# A nanobody against an acidic face of a barstar family protein

The surface this nanobody covers is a patch of loop and helix, rich in acidic side chains with hydrophobic ones among them. It belongs to a barstar family protein from Actinomycetes, and the sequence shown may be a single domain of that protein.

Target sequence: MKRFDGNASVRALVARARAAGRVVRIVEGGVDKHSSLVAFAEGLALPEWFGLNLDALNDALRDLADEQGREIELVWDRVGRLHENDPKAYGAILAVLLDIEAERDDLQITVVDR

Starting nanobody: DVQLVESGGGSVQAGGSLRLSCAASGRTSSIKVMAWFRQAPGKEREFVVAINRKYRTTSYADSVKGRFTISVDNAKDTVYLQMNSLKPEDTAVYYCAARSSLYGPIERMDYWGLGTQVTVSS

Backbone model:
């Protein structure tokens, strides 16, 4: 998993990932667990029956990776508010992302803590 | 392979109720979403309701909210549609559908039943 801070150019990170042939998906952090899961649903265009919980996020990300058929870079950007305001939710979501990345070769996670 | 078999269709007067069932068989463990669609004569098939069978979260078409209720019995791999306050415009062939992915547009389903007729008289 790649980690960056407020000095990183997300535009440059996206451009590099696309130049490497990866599909890029960008999701912004919320302020708590619920708003962060809503942001994932919106950023990944997930349907209403998605279920706003960590297990459903895990399931949906694996389904996304299976359907793309290409290497994916998921950029979790602007996580600073979540990290400061709700560190338990930050850690729980991060654990889901790390578990998926460890089990698959077709999904890479980039976190931008800003 | 998954097979879907609908039952419970029939004729009813406006204001009445019907309960549809859809039994899934085969490789049902891969199914994540079960749904009902309907097609009235001369119209395109339209979404009615879907349920995530694991979390039981649902999505209803606006035209049926408050009148229709979906439920699932995972032990029997069966989904039910309770239809109350039926109107003549609910007259259609109702199709059970299923998919193995949470991702993708609402109308994309992997498996379809043959349908069951619901007729609502004035």
């Amino acid at each position: 998993m790649k980690r960056f801070d407020g000095n990183a150019s997300v535009r440059a990170l996206v451009a590099r990932a696309r130049a490497a042939g990866r599909v890029v998906r960008i999701v912004e952090g919320g302020v708590d667990k619920h708003s962060s899961l809503v942001a994932f649903a919106e950023g990944l265009a997930l349907p209403e029956w998605f279920g706003l919980n960590l297990d459903a996020l895990n399931d949906a990300l694996r389904d996304l990776a299976d359907e793309q058929g290409r290497e994916i870079e998921l950029v979790w950007d602007r996580v600073g508010r979540l990290h400061e305001n709700d560190p338990k939710a930050y850690g729980a979501i991060l654990a889901v992302l790390l578990d998926i990345e460890a089990e698959r070769d077709d999904l890479q996670i980039t976190v931008v803590d800003r | 392979d998954v097979q879907l078999v609908e039952s419970g269709g029939g004729s009813v007067q406006a204001g009445g109720s019907l309960r549809l069932s859809c039994a899934a068989s085969g490789r049902t463990s891969s199914i994540k979403v079960m749904a009902w669609f309907r097609q009235a004569p001369g119209k395109e098939r339209e979404f009615v309701v879907a349920i995530n069978r694991k979390y039981r979260t649902t999505s209803y078409a606006d035209s049926v909210k408050g009148r229709f209720t979906i439920s699932v019995d995972n032990a029997k791999d069966t989904v039910y549609l309770q239809m109350n306050s039926l109107k003549p415009e609910d007259t259609a062939v109702y199709y059970c559908a299923a998919r193995s992915s949470l991702y993708g547009p609402i109308e994309r389903m992997d498996y379809w039943g043959l349908g069951t007729q619901v007729t609502v008289s004035s």

Numbering runs sequentially along each chain and follows no antibody scheme. The target's loop contributes L46 through G51 and N53, and its helical part contributes D55, A56, D59, A60, D63, L64 and E67. Every structure here is predicted, and every change in binding is a model's estimate rather than a measurement.

Each variant makes an edit to the template, the best design so far, and is compared with it.

## CDR3 at the helix and CDR2 at the loop

What does Y103→V do in the binder's CDR3? The variant ranks higher than the starting design and becomes the template. Tyrosine hydrogen-bonds to target R25 and rests against target L46, D63, L64 and E67. Valine gives up the hydrogen bond, keeps the packing and also reaches target A60. A compact, branched side chain probably seats better here, enough to repay the lost bond.

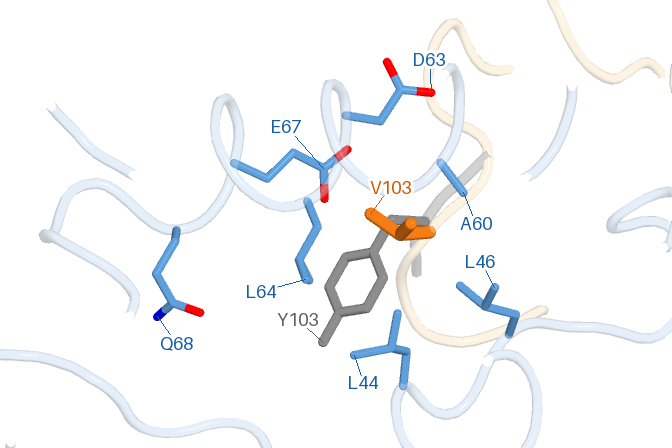
Y103→V, with the old side chain gray, the new one orange and target residues, including L46, A60 and L64, blue. The close-ups each come from a single predicted structure, whose polar contacts are dashed; some don't hold up in repeat predictions, and the text doesn't count them.

How does T57→Y fare in CDR2? It is predicted to be tolerated, with about the same standing as the template, which keeps threonine. Tyrosine loses threonine's hydrogen bond to the backbone of target W49 but lies against W49 and G51. Binder Y55 also loses its bond to the target A56 backbone, and binder V103 its contact with target E67. The ring's packing may offset these losses.

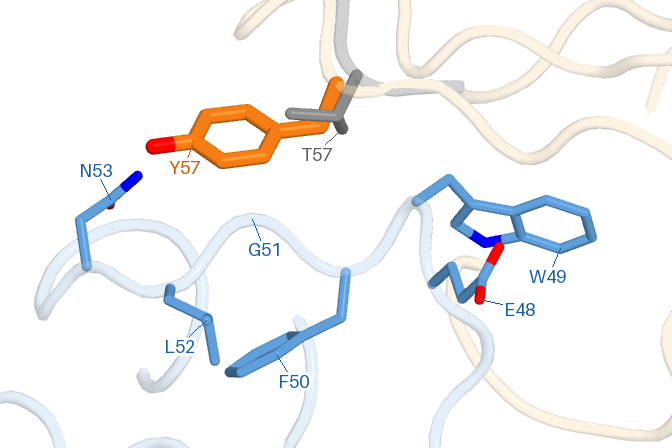
T57→Y beside target W49, G51 and N53.

What follows from L102→F in CDR3? This variant scores far below the template. Leucine sits against target D59 and A60 while its backbone hydrogen-bonds to target W49 and D63. With phenylalanine, the binder cannot be placed reliably, so the new contacts are unknown. One possibility is that a rigid ring does not fit where the main chain comes so close to the target.

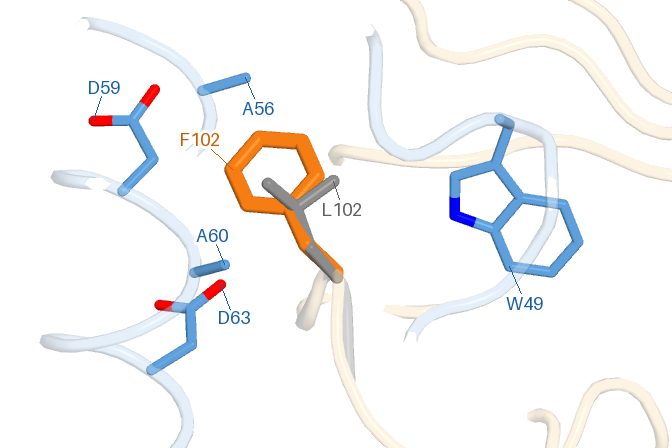
L102→F with target W49, D59, A60 and D63.

## Around the target's W49

Suppose CDR1 receives V33→F: what is the result? The edit is expected to hurt badly. Valine is among the binder side chains surrounding the indole ring of target W49, and the phenylalanine variant yields no trustworthy arrangement of the complex. The larger side chain plausibly takes space that the tryptophan needs, although there are no contacts to confirm this.

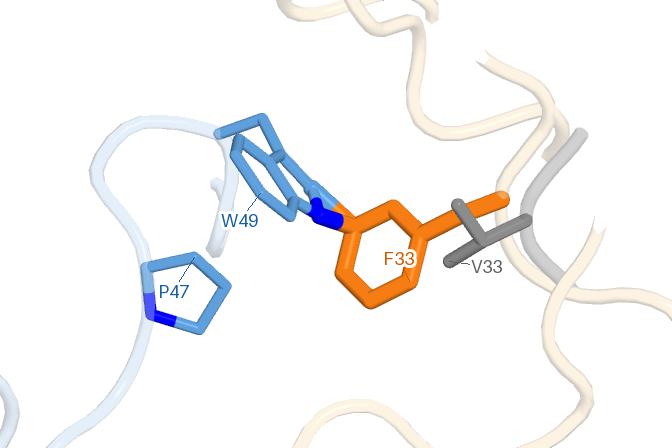
V33→F near target P47 and W49.

Where does I106→R, in CDR3, leave the design? It scores above the template and is carried forward alongside V103. Isoleucine and arginine both lie against target W49, so the contacts alone do not explain the gain. Arginine can set its charged group over an aromatic ring, and positive charge generally suits an acidic surface; either effect might contribute.

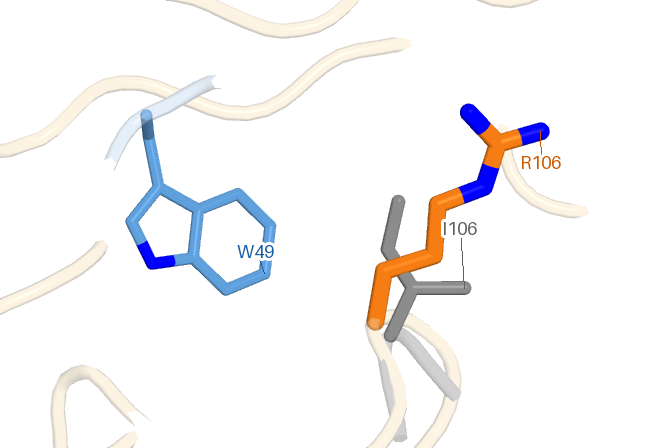
I106→R next to target W49.

What is the effect of N52→F in CDR2? It is predicted to be severely damaging. Asparagine both touches target W49 and hydrogen-bonds to its backbone, whereas phenylalanine only touches it. Binder Y55 trades its bond to target D59 for one to target D55. Binder T57 and V103 come away from target W49 and L46 respectively, while binder L102 meets target A60. The lost backbone bond and the added bulk probably both matter.

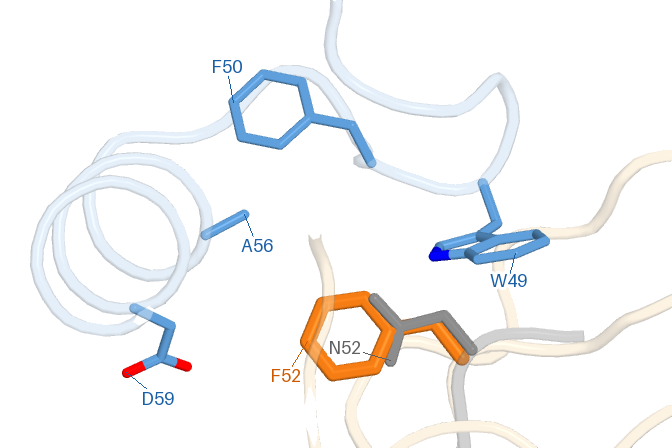
N52→F among target W49, F50, A56 and D59.

## Where the target's loop meets its helix

How does the design respond to V103→G? It ranks far lower. Valine fits against target L46, A60, D63, L64 and E67, but glycine only grazes target L46 and P47. A contact gained between binder L102 and target A60 does not make up the difference. Removing the side chain likely leaves a hydrophobic patch unfilled, and it may loosen CDR3 as well.

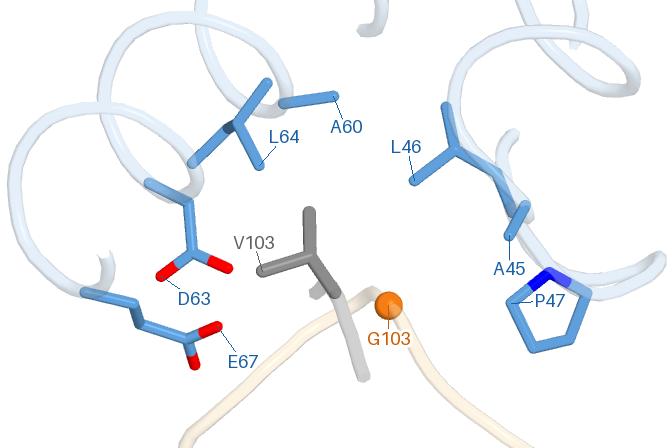
V103→G with target L46, P47, A60, D63, L64 and E67.

And what of G104→T, at the next position in CDR3? This edit is expected to hurt greatly. Glycine just brushes target P47, and threonine makes similarly faint contact with target E67. Elsewhere, binder N52 stops packing against target W49, and binder R108 loses its salt bridge to target E67. Glycine permits backbone angles that threonine resists, so its role may be to shape the loop.

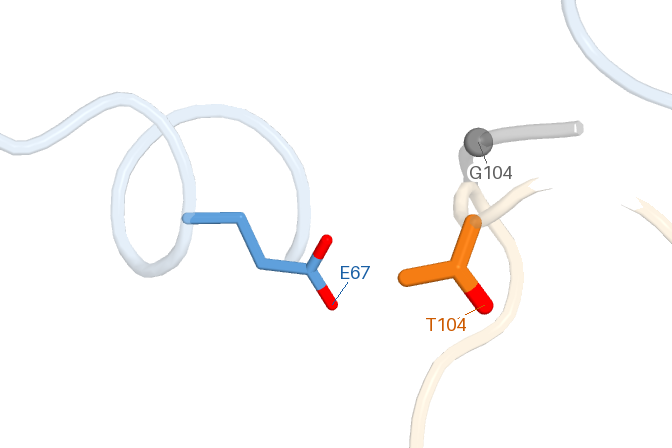
G104→T near target E67.

What happens with Y55→R in CDR2? The variant scores far below the template. Tyrosine lies across target N53, D55 and A56 and hydrogen-bonds to target D59, while arginine gives no dependable model of the complex. Despite the nearby acidic groups, a positive charge appears to be a poor replacement for a flat ring tipped with a hydroxyl.

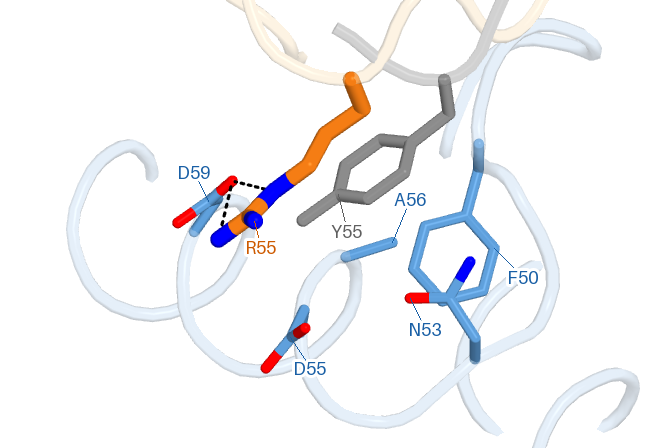
Y55→R beside target N53, D55, A56 and D59.

## The W49 pocket and its surroundings

How does A50→V in CDR2 compare with the template? It ranks much lower. Valine touches target W49 as alanine does, but binder V33 and R99 lose their contact with that tryptophan. Binder L102 loses its backbone bond to it too, while gaining contact with target A60. The extra methyl groups seem to keep W49 from settling among its other partners.

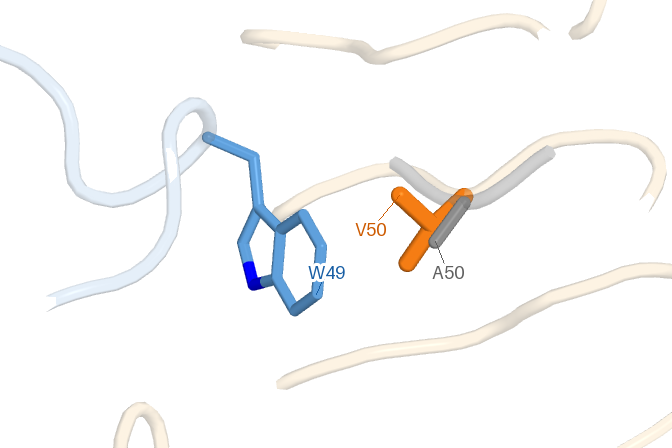
A50→V against target W49.

What does N52→H bring to CDR2? The edit is predicted to be strongly damaging. Like phenylalanine, histidine stays against target W49 without asparagine's bond to its backbone. Binder K54 loses its salt bridge to target D59, binder T57 leaves target G51, and binder L102 loses its backbone bond to W49 while picking up target A60. Both ring substitutions suggest that this site needs asparagine's small size and bonding geometry, and that polarity alone is insufficient.

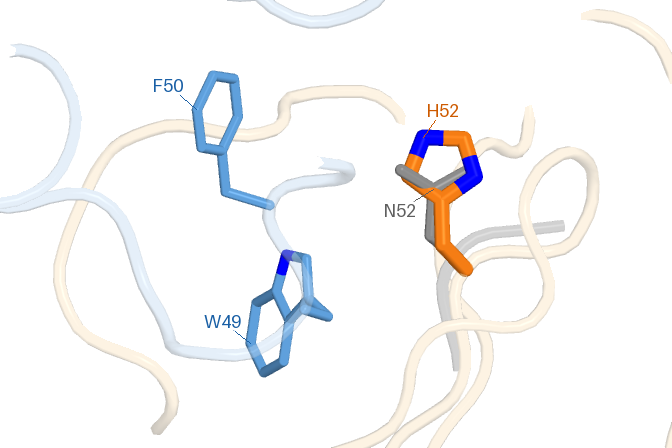
N52→H beside target W49 and F50.

Back in CDR3, what comes of V103→L? It scores far below the template. Leucine keeps contact with target D63, L64 and E67 but misses L46 and A60. Binder L102 now reaches A60, and the salt bridge from binder R108 to target E67 disappears. Since the larger tyrosine does reach target L46, shape probably matters as well as size, with valine fitting best of the residues tried.

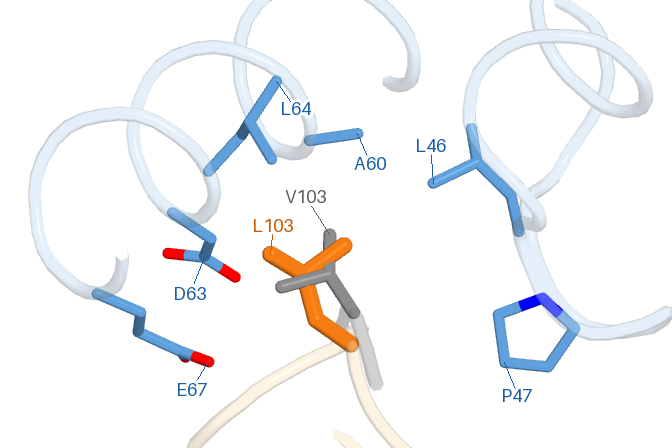
V103→L among target L46, A60, D63, L64 and E67.

Where does A50→L in CDR2 stand? It ranks lower than the template, though the drop is smaller than with valine. Leucine still meets target W49, and binder V33 and R99 again lose it, which points to crowding. Binder S59 gains contact with W49, and binder Y55 replaces binder T57 against target G51. Leucine branches farther from the backbone than valine, which may make its bulk easier to accommodate.

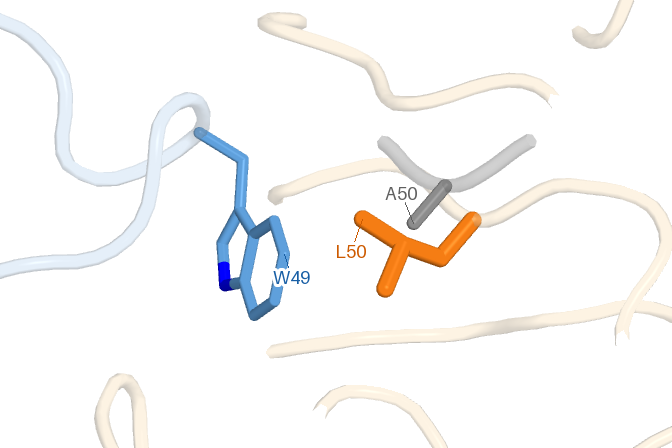
A50→L against target W49.

## The acidic side chains and their neighbours

What difference does S59→A make in CDR2? The variant scores about level with the template, so serine stays. Serine touches target E48 and hydrogen-bonds to it, and alanine retains only the packing. That bond apparently adds little, perhaps because water can satisfy the glutamate just as well.

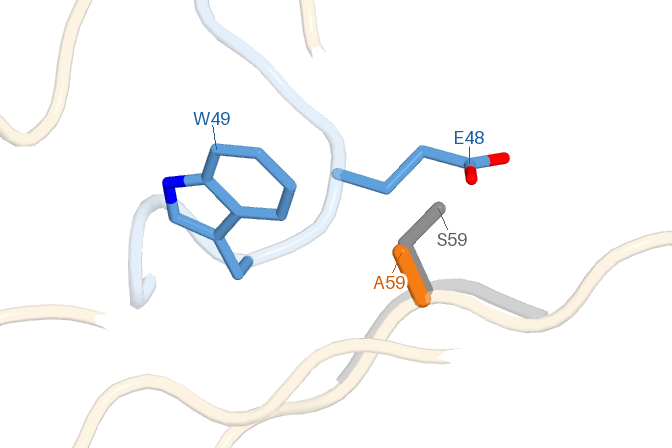
S59→A near target E48 and W49.

How does L102→E turn out in CDR3? It is predicted to be advantageous and joins V103 and R106 in the template. The backbone bonds to target W49 and D63 persist, and leucine's packing against target D59 gives way to a hydrogen bond with the backbone of target A60. Binder Y55 gains contact with target G51 and a bond to the target D55 backbone. The glutamate lies close to the negative charges of target D59 and D63, which should be unfavorable. The new contacts may outweigh that repulsion, but they explain the result only in part.

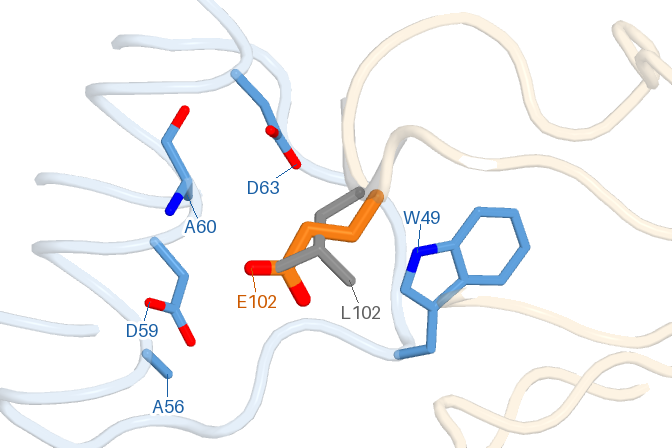
L102→E with target W49, D59, A60 and D63.

What is the consequence of R99→D in CDR3? The design ranks far lower. Arginine lies against target W49, whereas aspartate makes no consistent contact with the target, although binder S59 does pick up W49. The short side chain probably leaves part of the indole uncovered, and reversing the charge near an acidic surface may add to the cost.

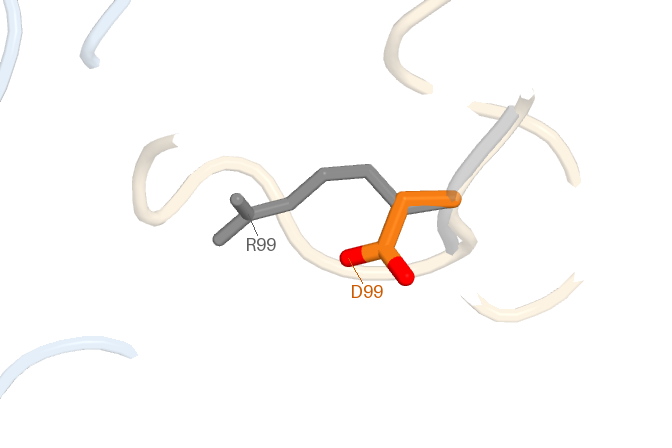
R99→D, with the old binder laid onto the new pose and no target residue close enough to be drawn.

What does R108→Q do in CDR3? It is expected to hurt, and the template keeps arginine. The salt bridge to target E67 is lost, and glutamine finds no lasting partner on the target. Being shorter and neutral, it presumably lacks both the reach and the charge for that pairing.

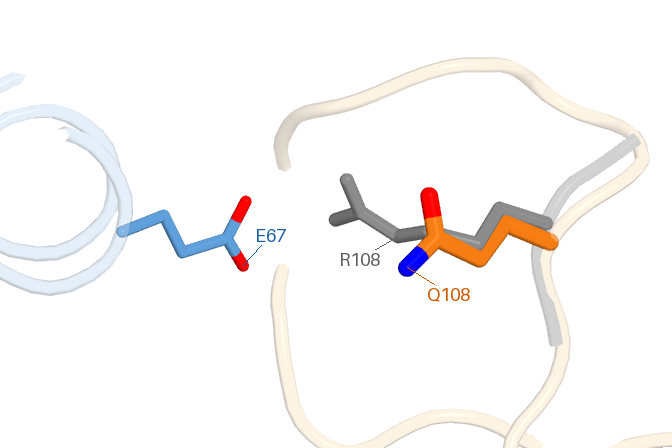
R108→Q near target E67.

## The whole interface

The best design carries Y103→V + I106→R + L102→E. It ranks far higher than the starting nanobody, and its interface is predicted with confidence.

Final sequence: DVQLVESGGGSVQAGGSLRLSCAASGRTSSIKVMAWFRQAPGKEREFVVAINRKYRTTSYADSVKGRFTISVDNAKDTVYLQMNSLKPEDTAVYYCAARSSEVGPRERMDYWGLGTQVTVSS

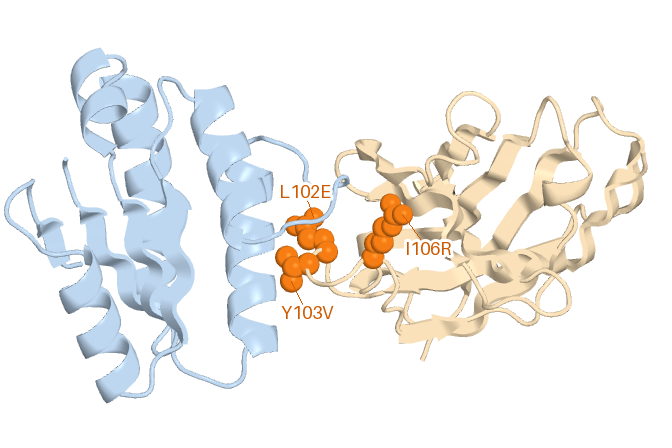
The final complex, with the target pale blue, the binder pale orange and the side chains that differ from the start as orange spheres.

The predictions favor a binder that encloses target W49 without crowding it. Binder V33, F47, A50, N52, T57, R99 and R106 surround that residue. Among the residues tried, the preferences are valine at 33, alanine at 50, asparagine with its bond to the target backbone at 52, and arginine at 99 and 106.

Along the helix, they favor tyrosine at binder position 55, a compact valine at 103 and glycine beside it at 104. Binder K32, K54 and R108 form salt bridges with target D63, D59 and E67 respectively, though only R108 is tested by an edit. Binder position 102 bonds through its backbone and does best with glutamate, a local result that gives no general reason to add negative charge. Binder positions 57 and 59 each tolerate the replacement tried.

The predictions argue against added bulk at binder positions 33, 50 and 52, phenylalanine at 102, glycine or leucine at 103, and threonine at 104. They also disfavor trading binder Y55 for arginine, or giving up the arginines at 99 and 108.